# Designing an antibody Fv against an ArsR family transcriptional regulator

The target was an ArsR family transcriptional regulator: MLKRPVGGQRLEILEWLRDPAAHFPPQRHGDPVEDGVTAAAVAAKLGVPLAVATTHLGLLAGIGAVRTKKIRWRTFYRPDEVRIAEVARMFEKGW

The starting Fv, numbered sequentially along each chain, was: VH: QVQLVQSGAEVKKPGSSVKVSCKASGGTFSNSIISWVRQAPGQGLEYLGYIAPGYDKARYNQKFKGRVTITADKSTSTAYMELSSLRSEDTAVYYCARYDTAYTSTPEFEYWGQGTMVTVSS VL: DVVMTQSPLSLPVTLGQPASISCRSSQSLLYLLSYNNLYWFQQRPGQSPRRLIYKVSNRDSGVPDRFSGSGSGTDFTLKISRVEAEDVGVYYCMQKDRGLQTFGQGTKLEIK

Computed backbone of the complex, before any changes:
């Protein structure tokens, strides 16, 4: 995992999650800034099926760059700033 | 046709405040980011901050912490930048810029206002 | 606290010849998670700035194909393959980090 660079779409997702007010509309459920964004919001922004966005977010969560938060039955994804800095240093070497 | 029209030139005394307006037309104002940038005579561009009107959230360049306030009025599609405790080095042309990118991965349109000259002199 | 440093600061060029402007960040844009958030602006005399290049290498609408951007990490370049009279002005690189922007000092392009 760590030897393979994160793809272009996944890096864009990380950028968006770090400044969600600039990239996502206000959500009906949960606050993108406080709670994170849903996979549906990411899918809409990328123009891809929900399953594709969920796969991207799952990979980012798997390397620790993204954390999940459940509110009722919805999953919200937010950045882990410390882990992202560590991962970014690795990509600089192997990108 | 997106347009940004800024308020007119101002002459201010040190210690006072200035509030520059930036009226947007076209597009969807609540889906945009309005940024403020200044340029002192003969100098480069310097970023002040932005507002996301859909969230009513602003972020600022730390250099101007406590002196700059950026707001927006969605009913008039107008953003405002207020700079307080003015000094002579605040003499500059102040620009607003708009990015209508908030919901797609496609390139955002970027539009600039005409600039507002603010002169701070005793 | 990222500093964007441009070189050269003054660039006299003969019409029809290529021009190259370098931009270097004090910290890797990958490290700041500002990956590919590097932009180029043109300011013609007496005008507001205009974005030319977004995300390192993508030309804005209406920007001639003689402009190209490249680079990664800390080092970025704007190239003009054949300078024309309308290209006179000041060029700025800019990085975004979570919406906040930092500009380079500018490079003044002039016709010899």
């Amino acid at each position: 995992m760590l030897k393979r660079p994160v793809g272009g779409q996944r890096l864009e997702i990380l950028e968006w999650l770090r400044d969600p007010a600039a990239h996502f509309p206000p959500q009906r459920h949960g606050d993108p800034v406080e709670d994170g964004v849903t996979a549906a919001a990411v899918a809409a922004k990328l123009g891809v099926p929900l399953a594709v966005a969920t796969t991207h977010l799952g990979l980012l969560a798997g390397i620790g760059a993204v954390r999940t938060k459940k509110i009722r039955w919805r999953t919200f994804y937010r950045p882990d700033e410390v882990r992202i800095a560590e991962v970014a240093r690795m990509f600089e070497k192997g990108w | 046709q997106v347009q940004l029209v800024q308020s007119g030139a101002e002459v201010k005394k040190p210690g006072s405040s200035v509030k520059v307006s930036c009226k947007a037309s076209g597009g969807t104002f609540s889906n945009s980011i309005i940024s403020w940038v200044r340029q002192a005579p003969g100098q480069g561009l310097e970023y002040l901050g932005y507002i996301a009107p859909g969230y009513d959230k602003a972020r600022y360049n730390q250099k101007f912490k406590g002196r700059v306030t950026i707001t927006a009025d969605k009913s008039t599609s107008t953003a405002y930048m207020e700079l307080s405790s003015l000094r002579s080095e605040d003499t500059a042309v102040y620009y607003c810029a708009r990015y209508d990118t908030a919901y797609t991965s496609t390139p955002e349109f970027e539009y600039w206002g005409q600039g507002t000259m603010v002169t701070v002199s005793s | 606290d990222v500093v964007m440093t441009q070189s050269p600061l003054s660039l006299p060029v003969t019409l029809g010849q290529p021009a190259s402007i370098s931009c270097r960040s004090s910290q890797s844009l990958l490290y700041l998670l500002s990956y590919n958030n590097l932009y180029w602006f043109q300011q013609r005399p007496g005008q507001s700035p205009r974005r030319l290049i977004y995300k390192v290498s993508n030309r804005d609408s209406g920007v001639p194909d003689r402009f190209s951007g490249s680079g990664s990490g800390t080092d970025f370049t704007l190239k003009i393959s054949r300078v024309e009279a309308e290209d006179v002005g000041v060029y700025y690189c800019m990085q975004k980090d979570r919406g906040l922007q930092t500009f380079g000092q500018g490079t003044k392009l002039e016709i010899k």

All structures and effects on binding described here were computed by a model, and none was measured.

## The CDR3 loops and target residues 18–23

The first mutant was light-chain G99->F, at a glycine whose backbone hydrogen-bonded to target D19. By the model, it was more likely to bind than the starting Fv, and it became the parent, the design on which further changes were built. The ring packed against D19 in place of that bond, while neighbouring light-chain R98 gained a hydrogen bond to the target R18 backbone and a salt bridge to target E81. Some of the benefit may have come from seating that arginine.

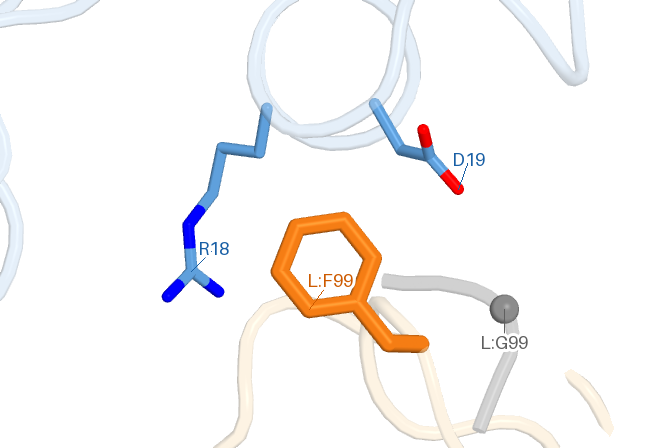
Light-chain G99->F beside target R18 and D19, with the old side chain gray, the new one orange and target residues blue. The close-ups each come from a single predicted structure, whose polar contacts are dashed; a bond that most other predictions lack is treated as absent in the text.

In heavy-chain Y99->F/E108->D, the tyrosine had hydrogen-bonded to the backbone of target A22, and the glutamate had only grazed target H23. The model rated this mutant far less likely to bind than the parent. Neither replacement kept a steady contact, and packing on target A21 and F24 was lost elsewhere. The missing hydroxyl was one suspect, but the shorter acid could also have reshaped the loop.

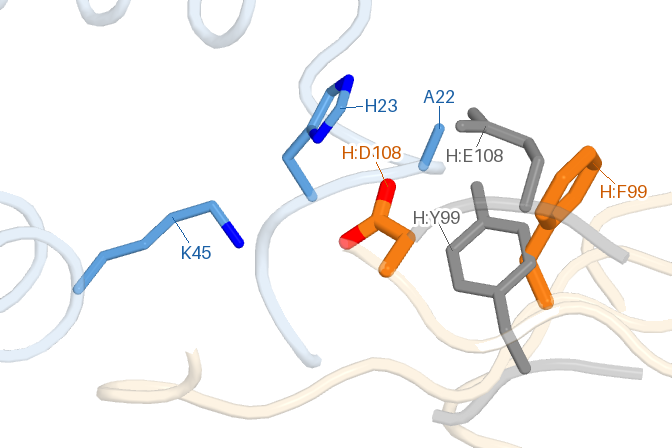
Heavy-chain Y99->F/E108->D with target A22, H23 and K45.

Light-chain R98->D/F99->R replaced the arginine that held target R18 and E81 and the ring that lay on target D19. Predicted binding became less likely. The new aspartate sat against D19 and the new arginine near R18, so each faced its own charge, and repulsion probably contributed.

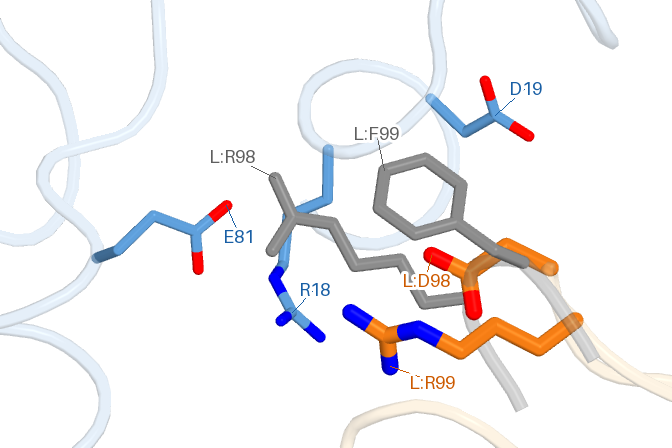
Light-chain R98->D/F99->R with target R18, D19 and E81.

## CDR-L1 and the target helices

Light-chain L33->E/F99->L changed a leucine resting on target L11, I84 and A88, along with the ring on target D19. This mutant was less likely to bind, by the model. The glutamate lay against target E92 instead, and the new leucine scarcely reached D19. Either loss of packing could have mattered.

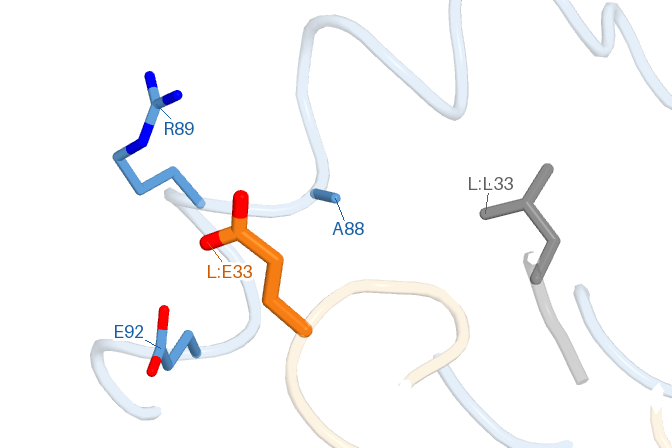
Light-chain L33->E near target A88, R89 and E92, with the parent laid onto the new pose.

Light-chain L33->K altered only the leucine on that L11, I84 and A88 patch of the target. The model judged it far less likely to bind. The lysine lay against target F91, E92 and W95 and hydrogen-bonded to the E92 backbone. A charged side chain apparently suited the nonpolar patch poorly, and its new contacts did not make up for leaving it.

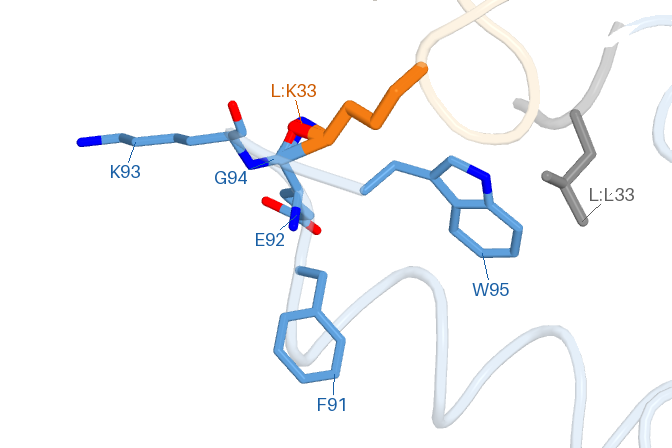
Light-chain L33->K near target F91, E92 and W95, with the parent laid onto the new pose.

## CDR-H2 and the light-chain loops

Heavy-chain G54->A/light-chain Y31->F involved two peripheral residues, the glycine brushing target P26 and the tyrosine brushing target A88, R89 and E92. By the model, binding was about as likely as before, and the parent stayed. The alanine packed on P26, while the phenylalanine found no steady partner. The bond from heavy-chain Y99 to target A22 also disappeared, suggesting that it was not indispensable.

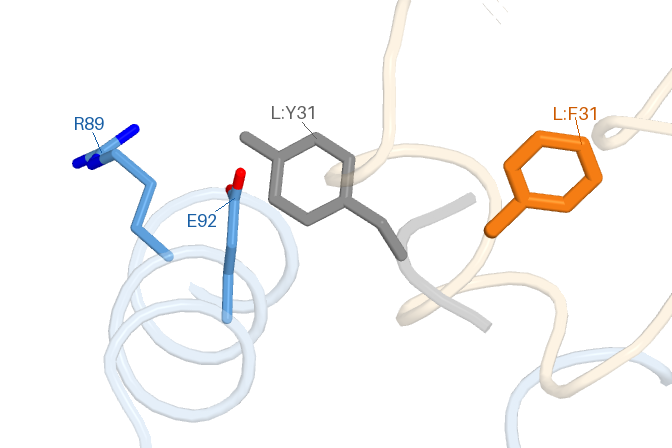
Light-chain Y31->F with target R89 and E92.

In heavy-chain Y50->T/light-chain L33->F, the tyrosine had hydrogen-bonded to target D19 and packed on target A22, and the leucine had covered the nonpolar patch. The pair came out far less likely to bind in the model. The phenylalanine still reached target I84, along with L14 and R18, but the threonine made no lasting contact. Threonine was probably too short, although the bulkier light-chain ring may have shared the blame.

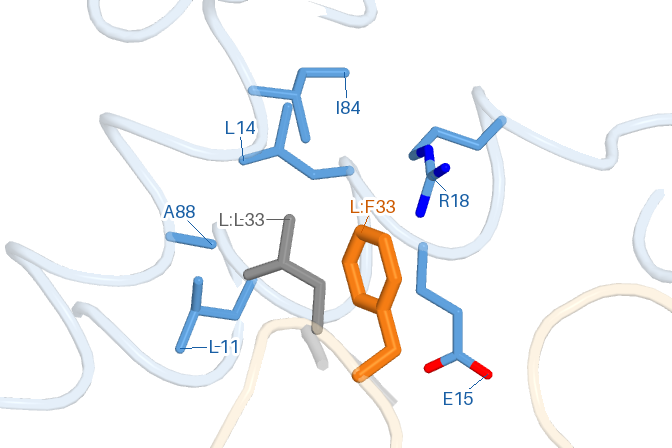
Light-chain L33->F among target L11, L14, R18, I84 and A88.

Light-chain Y35->L/R98->F exchanged a tyrosine lying on target L11 and E12 and the arginine bonded to target R18 and E81. The model found binding less likely. The leucine made no stable contact, and the phenylalanine leaned on R18 without the arginine's hydrogen bond or salt bridge. Both losses were plausible causes.

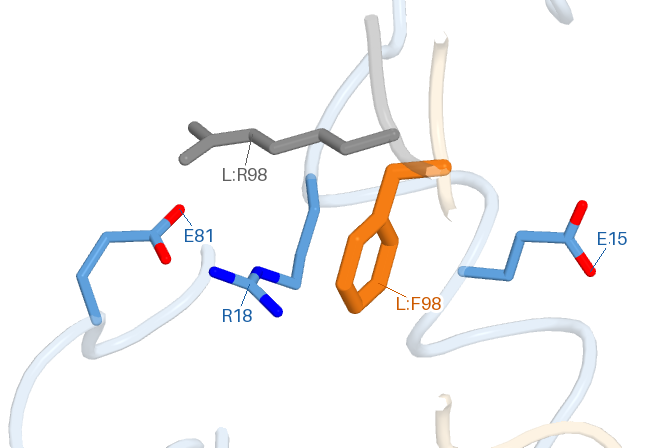
Light-chain R98->F with target E15, R18 and E81.

## CDR-H3 and CDR-L3

Heavy-chain T101->P/light-chain R98->W changed the same arginine together with a threonine that packed on target H23 and F24 and bonded through its backbone to target K45. This mutant was far less likely to bind, by the model. The complex could not be placed reliably, so there were no contacts to explain the result.

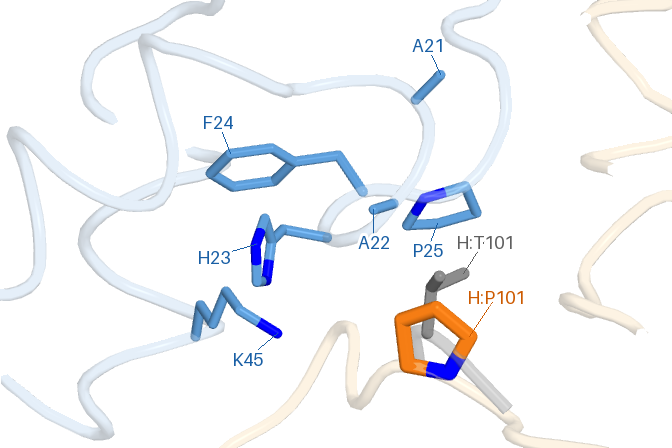
Heavy-chain T101->P with target A21 through P25 and K45.

Heavy-chain T101->H/light-chain R98->H put histidines at those two sites, facing target H23 and F24 and target R18 and E81 respectively. Modelled binding was far less likely than for the parent. The heavy-chain histidine lay along target A22 through P25 and bonded to the F24 backbone, but the light-chain histidine hardly touched R18. Every mutant that replaced light-chain R98 had fallen behind, which suggested that it mattered, though it was never changed alone.

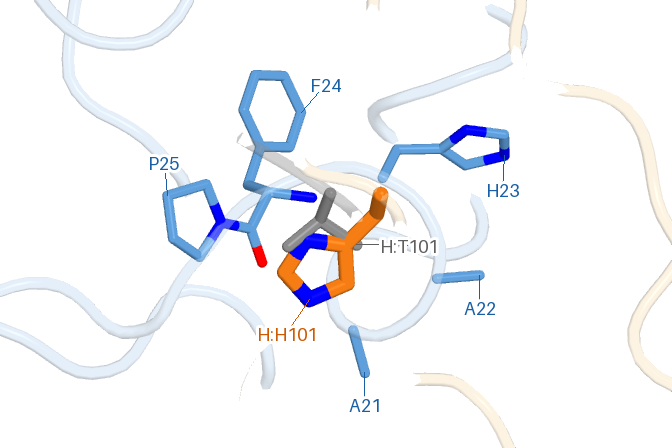
Heavy-chain T101->H with target A21 through P25.

## Around target A21, the P25–P26 loop and E15

Heavy-chain A52->Y put a large ring where a methyl group had rested on target A21. The model made this mutant far less likely to bind and gave it no dependable binding geometry. The simplest inference was that the site had no room for tyrosine.

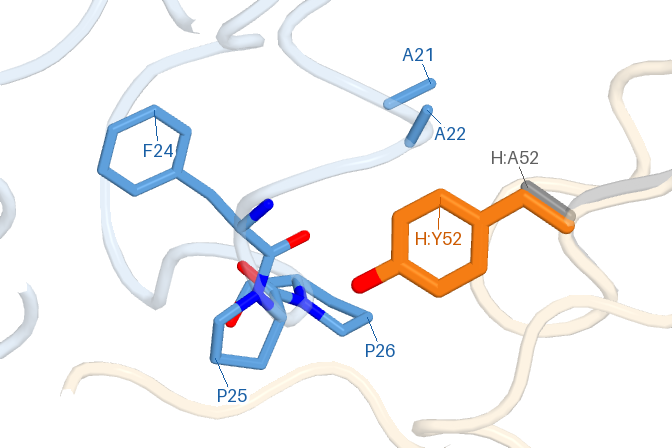
Heavy-chain A52->Y laid onto the parent's pose, near target A21, A22, F24, P25 and P26.

In heavy-chain N31->F/Y55->I, the asparagine had skimmed target P25 and P26. The tyrosine had spread across target A21, F24, P25, P26 and P32, hydrogen-bonding to the F24 and P25 backbone. The mutant was less likely to bind, by the model. The phenylalanine packed on P25 and P26, but the isoleucine kept only A21, P26 and P32. Losing a flat ring and its hydrogen bonds probably outweighed the added packing.

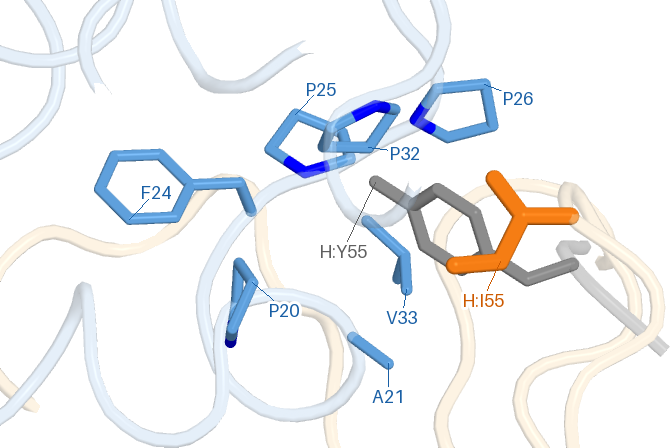
Heavy-chain Y55->I with target A21, F24, P25, P26 and P32.

Heavy-chain S30->F/light-chain N37->H changed a serine at the edge of target P26 and an asparagine hydrogen-bonded to target E15. The prediction was that it was less likely to bind. The phenylalanine packed on P26 and the histidine still bonded to E15, but light-chain K55 lost its salt bridge to that glutamate. The larger histidine may have crowded the lysine out.

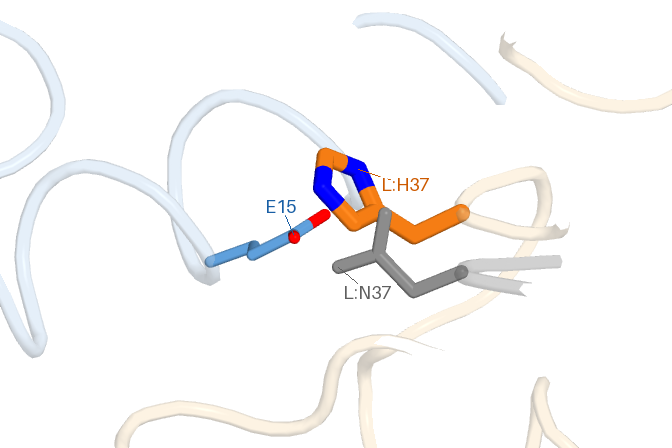
Light-chain N37->H with target E15.

Heavy-chain I33->V/Y55->W trimmed a side chain on target A22 and enlarged the ring lying across the target's proline-rich loop. By the model, this mutant was more likely to bind, and it became the parent. The valine kept A22, while the tryptophan retained the bond to the target F24 backbone and reached target Q27. Heavy-chain T101 also gained a bond to the F24 backbone. An indole offers prolines a broad face and can still donate a hydrogen bond, which may explain the gain, though the valine's share could not be separated.

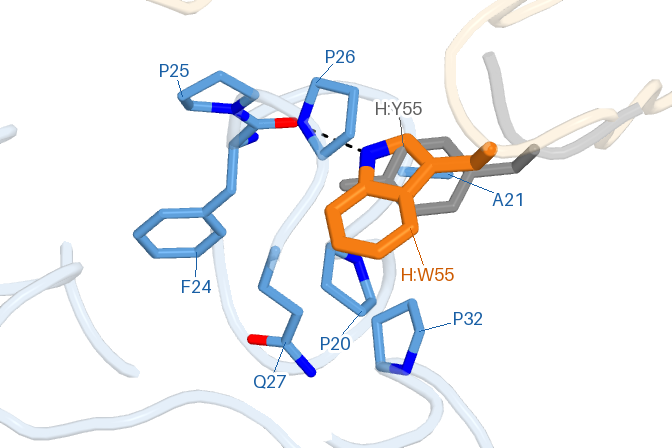
Heavy-chain Y55->W with target A21, F24, P25, P26, Q27 and P32.

## The target L11 and I84 patch and the heavy-chain loops

Heavy-chain Y99->R/light-chain Y35->F replaced two tyrosines, the first bonded to the target A22 backbone and the second resting on target L11. The model left the likelihood of binding essentially unchanged, and the parent was kept. Each replacement preserved its predecessor's contact, which fitted the even result.

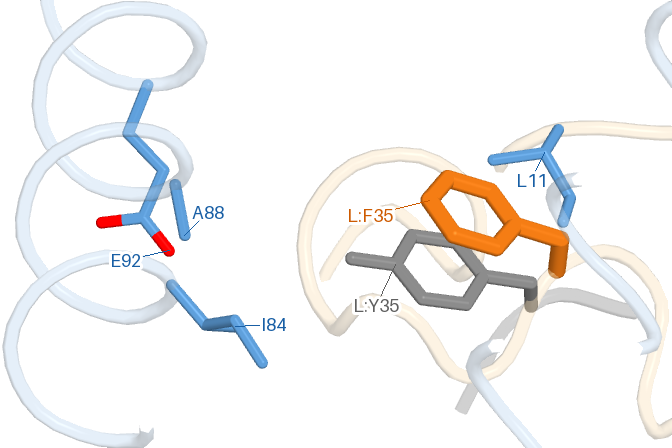
Light-chain Y35->F with target L11, I84, A88 and E92.

Heavy-chain S32->A/light-chain Y35->F paired the same change over target L11 with one at a serine that had no steady target contact. This mutant was more likely to bind, by the model, and took over as parent. The phenylalanine now covered target L11, L14 and E15. Heavy-chain Y103 gained packing on target P25 and A41, and the heavy-chain A102 backbone bonded to target K45. The alanine may have helped indirectly by settling CDR-H3, or the previous mutant's arginine may have masked a benefit of the phenylalanine.

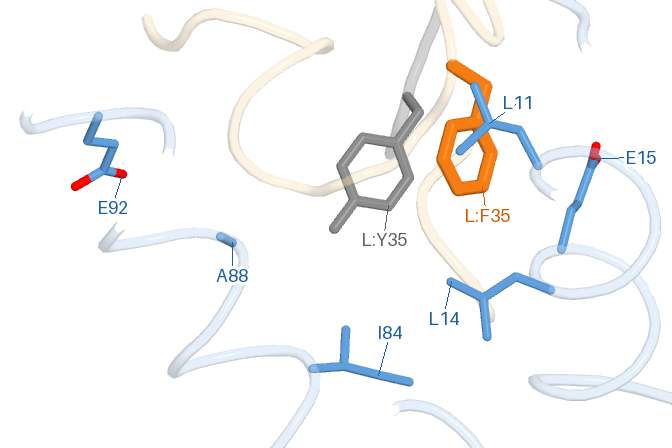
Light-chain Y35->F with target L11, L14, E15, I84, A88 and E92.

Light-chain L33->K was then made in this parent, where the leucine packed only on target I84. The model rated it less likely to bind. The lysine again went to target E92, and CDR-H3 lost hydrogen bonds to target F24 and K45. Even this smaller nonpolar contact seemed worth keeping.

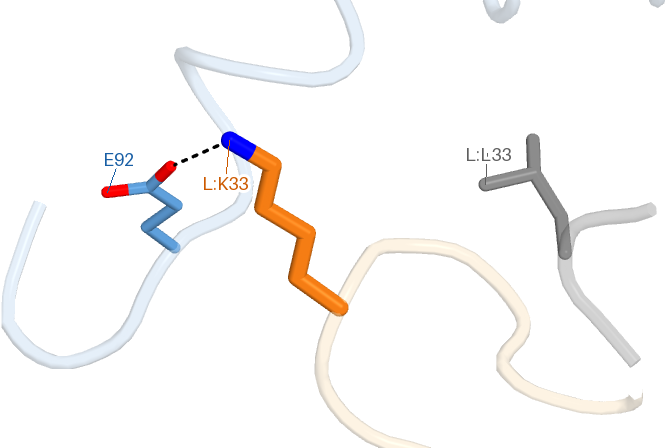
Light-chain L33->K near target E92, with the parent laid onto the new pose.

## The whole interface

The best design carried heavy-chain S32->A/I33->V/Y55->W and light-chain Y35->F/G99->F. By the model, it was far more likely to bind than the starting Fv, and its interface was predicted with confidence.

Its sequence was: VH: QVQLVQSGAEVKKPGSSVKVSCKASGGTFSNAVISWVRQAPGQGLEYLGYIAPGWDKARYNQKFKGRVTITADKSTSTAYMELSSLRSEDTAVYYCARYDTAYTSTPEFEYWGQGTMVTVSS VL: DVVMTQSPLSLPVTLGQPASISCRSSQSLLYLLSFNNLYWFQQRPGQSPRRLIYKVSNRDSGVPDRFSGSGSGTDFTLKISRVEAEDVGVYYCMQKDRFLQTFGQGTKLEIK

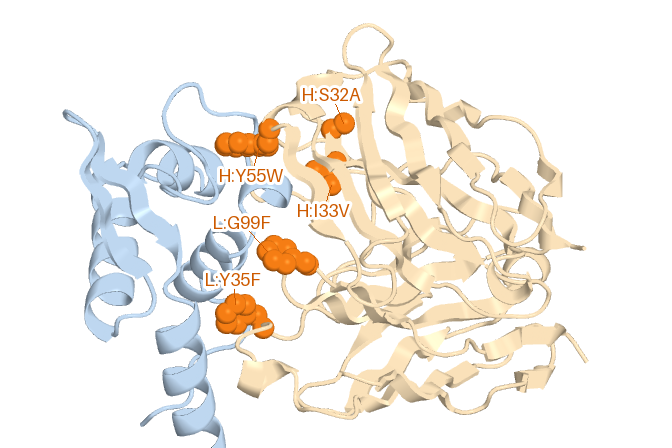
The final complex, with the target pale blue, the Fv pale orange and side chains that differ from the start as orange spheres.

Over the target's proline-rich loop, the predictions favored an aromatic hydrogen-bond donor at heavy-chain 55, with tryptophan in the best design. Nearby they favored a small residue at heavy-chain 52 against target A21, an aliphatic one at heavy-chain 33 against target A22, and tyrosine at heavy-chain 50 to reach target D19. CDR-H3 added packing on target F24 and P25 and backbone hydrogen bonds to target K45.

Along the helices, the predictions favored leucine at light-chain 33 on target I84 and aromatic rings at light-chain 35 and 99 on target L11 and D19. The favored polar partners were light-chain N37 and K55 for target E15, and light-chain R98 for target E81 and the R18 backbone.

The clearest things to avoid, each tested alone, were lysine at light-chain 33 and a residue as bulky as tyrosine at heavy-chain 52. The paired changes argued, less directly, against placing like charges beside target R18 and D19, and against giving up an established salt bridge or a well-seated ring for extra packing at the rim.